# Nanobody mutations against an Idiomarina four helix bundle protein

The target is a four helix bundle protein from Idiomarina: MSYKKLRVWQGAMEIAVEVLRLAEPCRNFALVDQIRRSAISVPSNIAEGITRESEKEKNHFLNIAKASNAELETQLLIAMELGYFEQDVCKRLLQQQQKVNFQLHHLKNKVALKARPT

Our starting nanobody, numbered sequentially along the chain, is: QVQLQESGGGLVQAGGSLRLSCAASAADVIPNVMGWYRQAPGKERAAAAAATRLGGTNAADSVKGRFTISRDNAKNTVYLQMNSLKPEDTAVYYCAAFVVLGGVTDYWGQGTQVTVSS

In silico complex, binder last:
């Protein structure tokens, strides 16, 4: 199954592109580098997990995607507190990031169910 | 595919104003981000301003307060209002659009010259 058709991957990609392009005009190199790494890591680890044959390896990479998404959440909260982005922008990005987190939870549950002997 | 048509560049006296427009044609897809980049003589192209389809905007520190980006998603058009222009704003201004559809595709205009005389 192509991971490109998954809503969670598409949502993570949209967040990554929007965040990176919004951050591009800014001069805060340290925060930009951290946000860039986390935002790219989410869709990358979803794609890696989906292409693995082993359900255990799928779960491993999906756990990394979830951790990266939590890191991105923290970084967006920092950007909002520092006024790096407008508050409404940060709130919308955080809503989308929370949707991705929910979708990752469901995807992990589906992978775990396939791994169980029945 | 997306084609970008820029307009509104030209020659202006310092302290003056210009309004750039960029329309994305053949768009069945609303670009996730549209933005303006500029390349001054002898310099690398740099992000000047960006607007997401969700209403987020940002601009480079060097132009904040003088340049305002806005976006009309119904027309797939992005605008750059440039006020209080300075000779250092002289550059070729490129419109760009970024589309997330299974992957990331970038589209670029051919550029419009803005020249600010002292």
């Amino acid at each position: 199954m192509s991971y490109k058709k998954l809503r969670v991957w598409q949502g993570a990609m949209e967040i990554a592109v929007e965040v990176l392009r919004l951050a591009e005009p800014c001069r805060n190199f340290a925060l930009v580098d951290q946000i860039r790494r986390s935002a790219i890591s989410v869709p990358s680890n979803i794609a890696e997990g989906i292409t693995r044959e082993s359900e255990k390896e799928k779960n491993h990479f999906l756990n990394i995607a979830k951790a990266s998404n939590a890191e991105l959440e923290t970084q967006l909260l920092i950007a909002m507190e520092l006024g790096y982005f407008e508050q409404d922008v940060c709130k919308r990005l955080l809503q989308q990031q929370q949707k991705v987190n929910f979708q990752l939870h469901h995807l992990k549950n589906k992978v775990a169910l396939k791994a169980r002997p029945t | 595919q997306v084609q970008l048509q820029e307009s509104g560049g030209g020659l202006v006296q310092a302290g003056g104003s210009l309004r750039l427009s960029c329309a994305a044609s053949a768009a069945d897809v609303i670009p996730n981000v549209m933005g303006w980049y500029r390349q001054a003589p002898g310099k690398e192209r740099a992000a000047a301003a960006a607007a997401t389809r969700l209403g987020g905007t940002n601009a480079a520190d060097s132009v904040k307060g003088r340049f305002t980006i806005s976006r009309d998603n119904a027309k797939n058009t992005v605008y750059l209002q440039m006020n209080s222009l300075k000779p250092e704003d002289t550059a070729v201004y490129y419109c760009a659009a970024f589309v997330v559809l299974g992957g990331v595709t970038d589209y670029w205009g051919q550029g419009t010259q803005v020249t600010v005389s002292s």

Every structure and binding effect here is inferred by computation, not observed in an experiment.

## N32Y and N58L

We begin by changing the nanobody's N to Y at position 32 and N to L at position 58. This candidate is predicted to destabilize the complex. In CDR1, N32 only grazes target E14 and E18, but in CDR2, N58 hydrogen-bonds to the backbone of target L22. Leucine cannot supply that bond, although either mutation could be responsible. No reliable pose emerges, and the starting design remains our baseline.

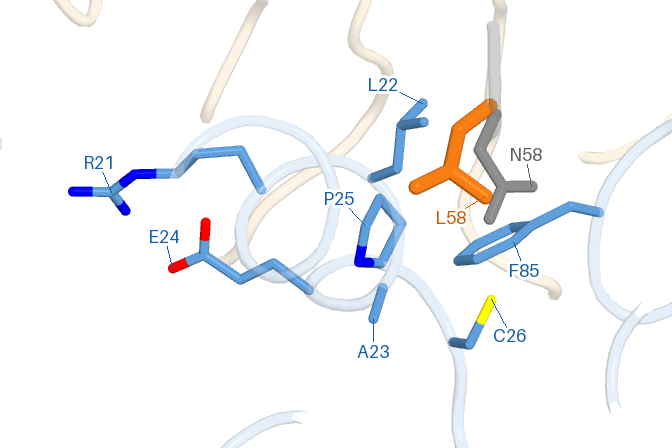
N58L overlaid on the baseline pose near target L22 and P25, with the old side chain gray, the new one orange and target residues blue. The close-ups each come from a single predicted structure, whose polar contacts are dashed; the text follows the consensus of the predictions, so the two can differ.

## N32T

Next comes N to T at position 32, which leaves predicted stability essentially unchanged. Threonine rests against target E14, which asparagine only brushed. The position seems to tolerate another small polar residue, but we keep the baseline.

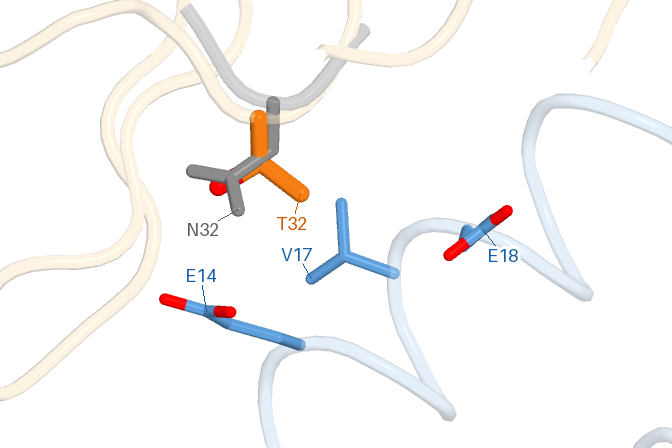
N32T beside target E14, V17 and E18.

## N58W

With N to W at position 58, the prediction is a destabilized complex. The binding mode becomes uncertain. A bulky indole probably cannot reproduce the small amide's hydrogen bond to the target's L22 backbone, so we keep asparagine.

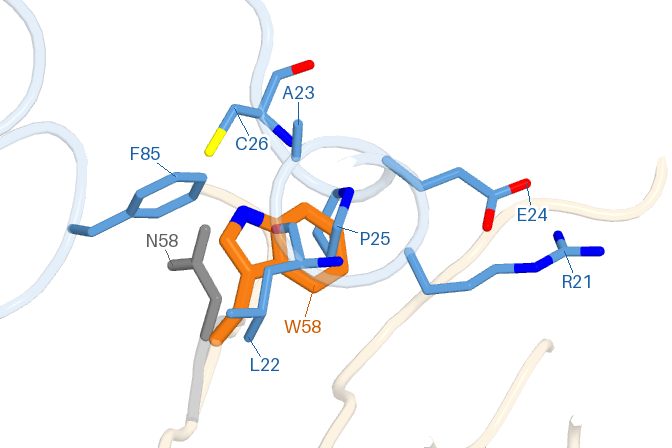
N58W overlaid on the baseline pose near target L22 and P25.

## T52Q and F98M

This candidate combines T to Q at position 52 with F to M at position 98, and is predicted to destabilize the complex. Nanobody T52 lies against target E18 and L22, while F98, in CDR3, leans on target R21. Longer reach at 52 or the missing ring at 98 might hurt. Without a dependable pose we cannot say, and we drop both.

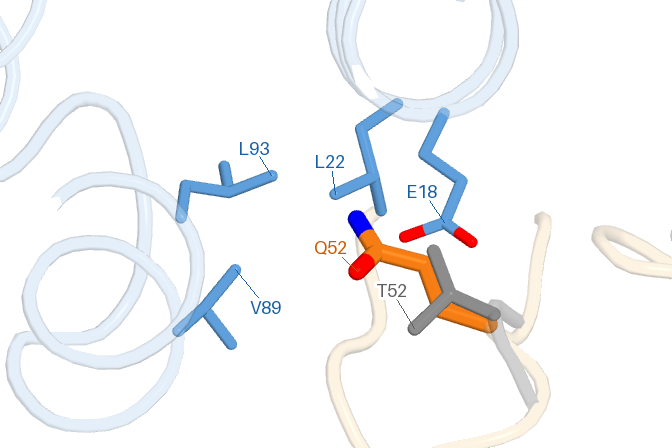
T52Q overlaid on the baseline pose near target E18 and L22.

## T52A and F98Y

Now take T to A at position 52 and F to Y at position 98. Predicted stability is about the same, yet the nanobody docks differently. Its A52 touches target E81, and Y98 leaves R21 for target M80 and K91, hydrogen-bonding to the Q87 backbone. This says little about either mutation at the original site, and the baseline stands.

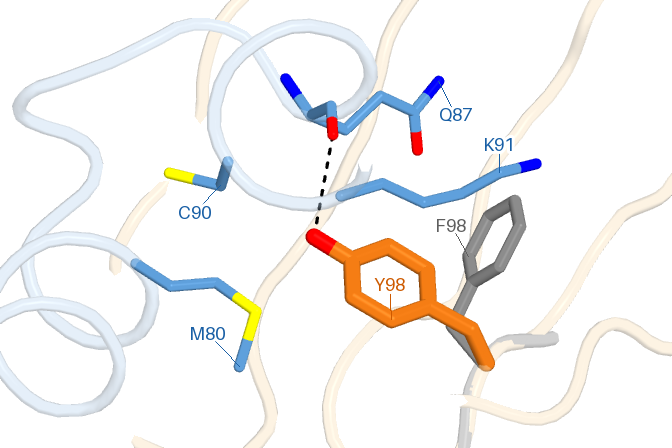
F98Y near target M80, Q87 and K91, with the baseline nanobody overlaid on the candidate's pose.

## N58F and F98Q

Pairing N to F at position 58 with F to Q at position 98 is expected to destabilize the complex. We give up both the amide that bonds to target L22 and the ring against target R21. Either loss could matter; the pose is unresolved, and neither mutation stays.

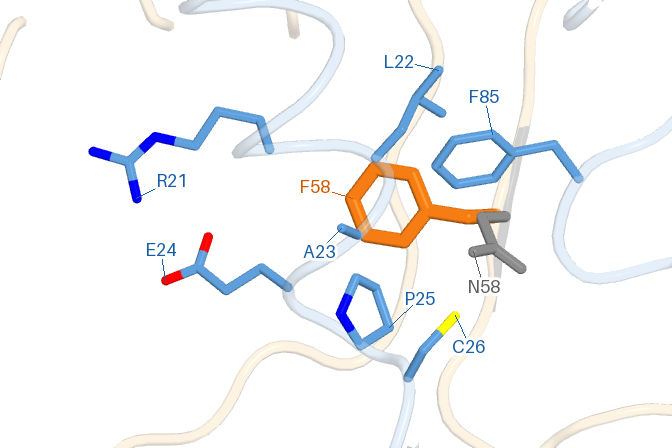
N58F overlaid on the baseline pose near target L22 and P25.

## V100T

What about V to T at position 100? It is predicted to destabilize the complex. In CDR3, V100 nestles against target M13, E14 and V17. Threonine has nearly the same shape but trades a methyl for a hydroxyl, so this patch probably prefers a nonpolar partner. No clear pose remains, and we retain valine.

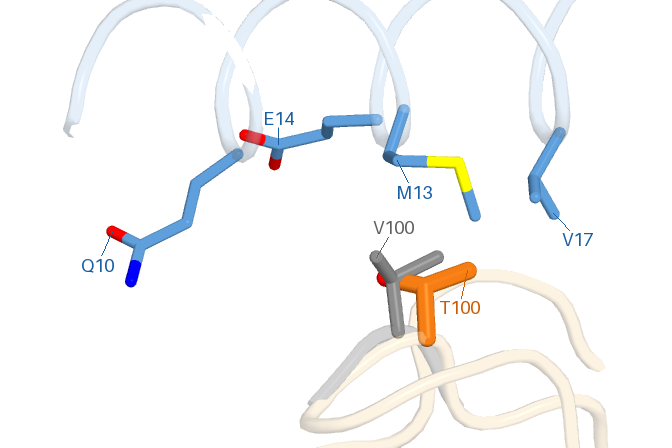
V100T beside target M13, E14 and V17.

## N32H and V100N

For N to H at position 32 with V to N at position 100, the model predicts destabilization. The placement is again uncertain. A polar group replacing valine beside target M13 and V17 fits the previous explanation, though histidine near target E14 and E18 may contribute. We discard both.

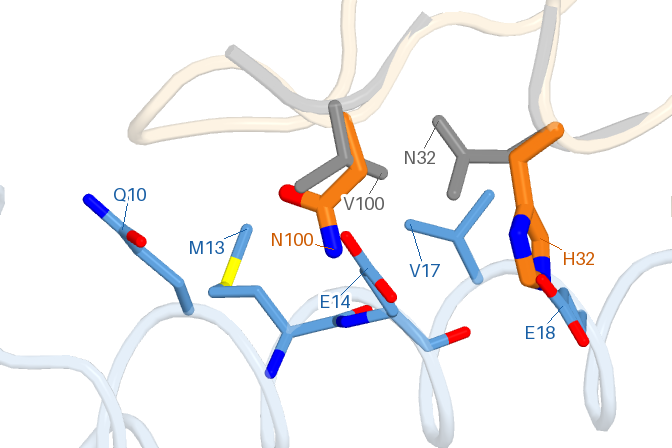
V100N and N32H overlaid on the baseline pose near target M13, E14, V17 and E18.

## T52D

Changing T to D at position 52 is predicted to stabilize the complex greatly. Threonine touched target E18 and L22; aspartate forms a salt bridge with target R92, despite sitting against the like-charged E18. Elsewhere, nanobody T57 gains a backbone hydrogen bond to target E86 and nanobody D106 a salt bridge with target R21, while V33 loses touch with target E18. These gains plausibly outweigh the repulsion. This becomes our baseline.

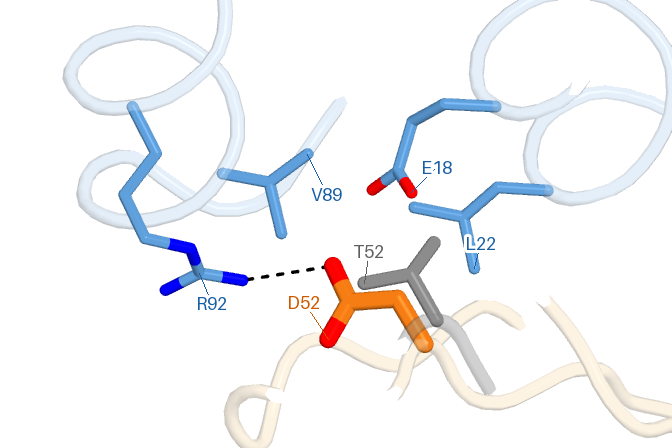
T52D among target E18, L22, V89 and R92.

## V33T and A59Y

On that background, V to T at position 33 plus A to Y at position 59 is predicted to destabilize the complex severely. Nanobody V33 sits against target R21, and A59 just reaches target P25. Added polarity at one or bulk at the other may be responsible, but no trustworthy pose tells us. Neither is kept.

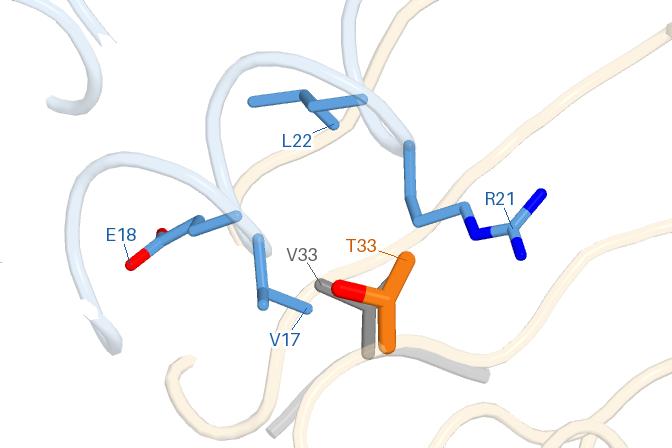
V33T beside target E18, R21 and L22.

## G55R and G103E

Here we have G to R at position 55 and G to E at position 103. Strong destabilization is predicted. Nanobody G55 only skims target E86 and R92, and G103 skims target W9, so those contacts explain little. The loops may need glycine's flexibility. The pose is indeterminate, and both glycines stay.

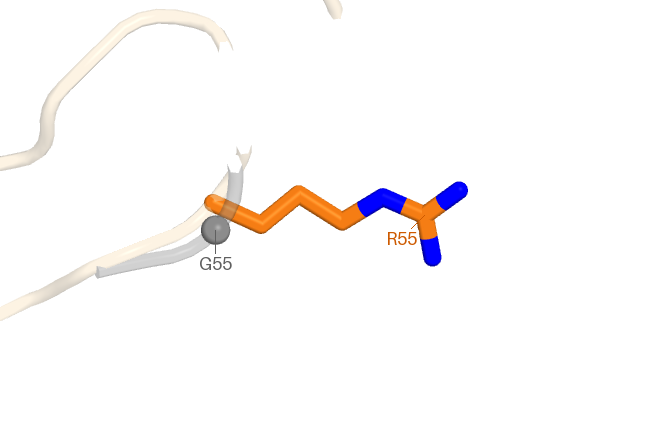
G55R overlaid on the baseline pose, with no target residue close enough to draw.

## N58R

On its own, N to R at position 58 is expected to destabilize the complex sharply. Arginine can donate hydrogen bonds, but it is probably too long to meet the target's L22 backbone as asparagine does. No convincing pose appears, and the baseline holds.

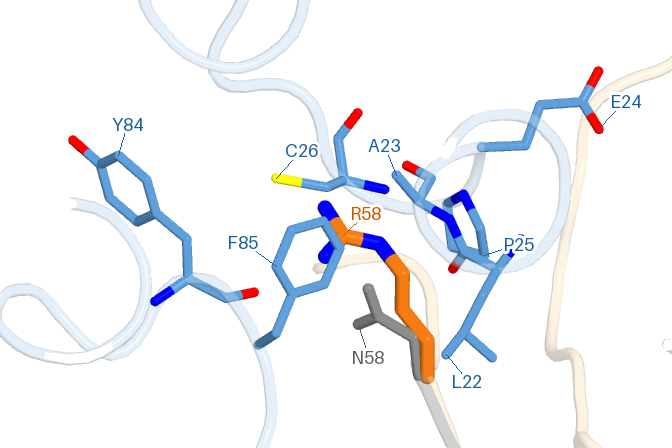
N58R overlaid on the baseline pose near target L22, P25 and F85.

## L54F and G102P

Together, L to F at position 54 and G to P at position 102 are predicted to stabilize the complex substantially. Leucine rested on target R92; phenylalanine does too, and adds a backbone hydrogen bond to it. G102 grazed target K4 and W9, whereas proline makes no lasting contact, though it could stiffen CDR3.

Meanwhile, nanobody N32 now hydrogen-bonds to target E14 and E18, D52 escapes its unfavorable closeness to E18, and N58 keeps only its hydrogen bond with target L22. We cannot divide the credit between the mutations, and both enter the baseline.

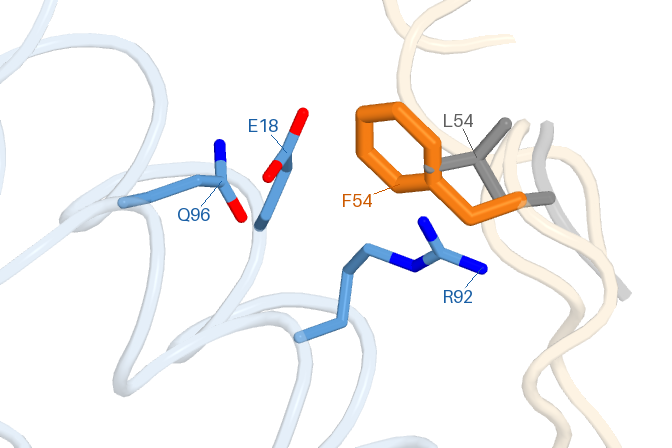
L54F near target E18, R92 and Q96.

## F54D

Going from F to D at position 54 is predicted to destabilize the complex. Aspartate still touches target R92, but the backbone hydrogen bond disappears and no salt bridge forms. A broad ring apparently suits this arginine better than a short acid does here, so phenylalanine stays.

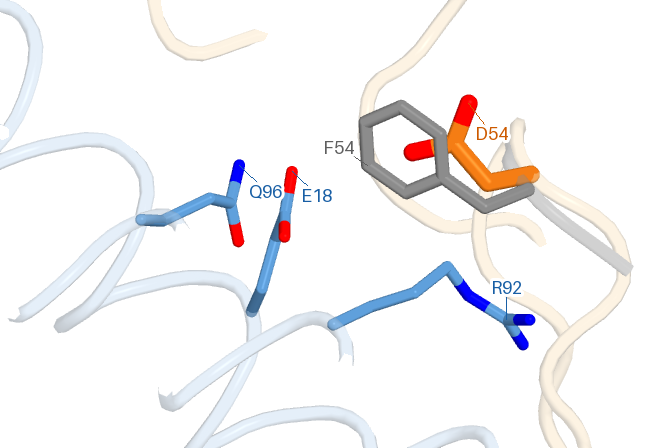
F54D near target E18, R92 and Q96.

## G56K and T57R

A large destabilization is predicted for G to K at position 56 with T to R at position 57. Nanobody G56 lightly touches target E86 and V89, and T57 hydrogen-bonds to E86 through backbone and side chain. Positive charges might seem to suit that glutamate, but long side chains may disrupt the close fit. The pose is unsettled, and we keep neither.

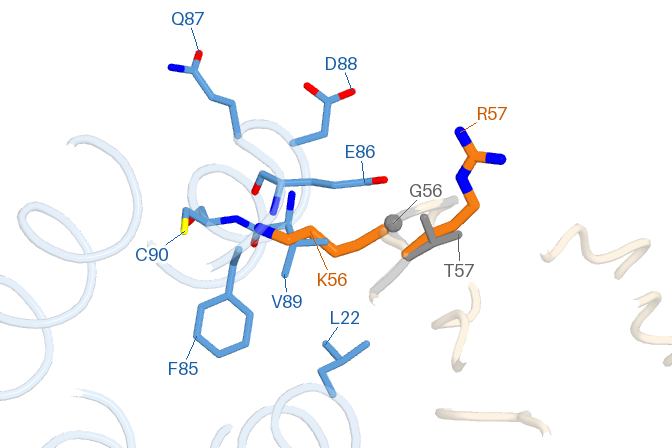
G56K and T57R overlaid on the baseline pose near target E86 and V89.

## N58K and F98N

Combining N to K at position 58 with F to N at position 98 is predicted to destabilize the complex markedly. The amide bonded to target L22 and the ring against target R21 both go, leaving no credible pose. We cannot separate their effects, and the baseline is unchanged.

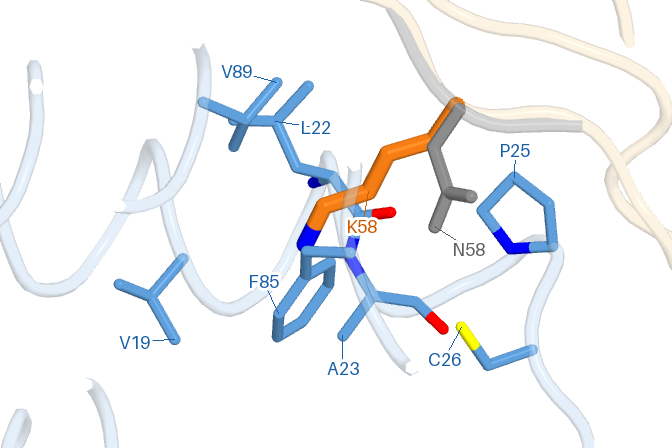
N58K overlaid on the baseline pose near target L22, P25 and F85.

## F98Y

Taken alone, F to Y at position 98 is predicted to destabilize the complex. Tyrosine still lies against target R21, and nanobody V104 gains contact with target V17, but D106 loses its salt bridge to R21. The added hydroxyl may disturb the arrangement around that arginine, so we keep phenylalanine.

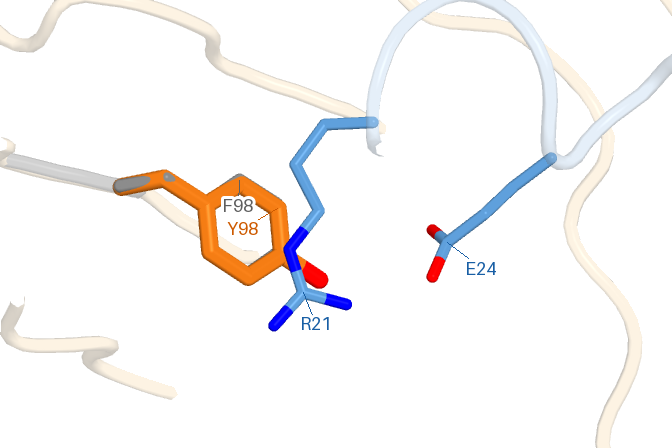
F98Y beside target R21 and E24.

## The resulting design and the target's preferences

The best design carries T52D, L54F and G102P, and is predicted to form a far more stable complex than the start, with a confidently modelled interface: QVQLQESGGGLVQAGGSLRLSCAASAADVIPNVMGWYRQAPGKERAAAAAADRFGGTNAADSVKGRFTISRDNAKNTVYLQMNSLKPEDTAVYYCAAFVVLPGVTDYWGQGTQVTVSS

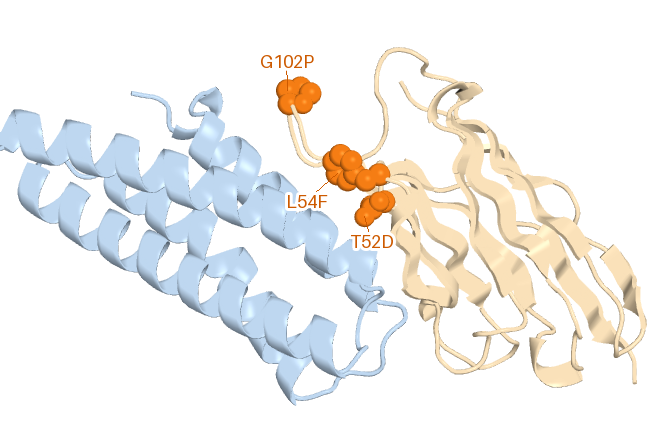
The final complex, with the target pale blue, the nanobody pale orange and the side chains that differ from the start as orange spheres.

In CDR2, the predictions favor aspartate at 52, phenylalanine at 54 against target R92, threonine at 57 bonding to target E86, and asparagine at 58 reaching the target's L22 backbone. In the final model D52 rests on L22 without its earlier salt bridge, so its benefit may go beyond charge pairing.

In CDR3, they favor nonpolar valine at 100 against target M13 and V17, and phenylalanine at 98 beside the salt bridge from D106 to target R21. Proline at 102 is supported only alongside F54. Nanobody N32 and R53 supply polar partners for target E14 and E18, V33 lies against target E18 and R21, and framework Y37, A47 and A60 cover target E24 and P25.

The predictions argue against larger residues at 58, polar ones at 100, aspartate at 54 and tyrosine at 98. Less specifically, since these mutations come in pairs, they also discourage long, charged side chains at 55 to 57 and at 103.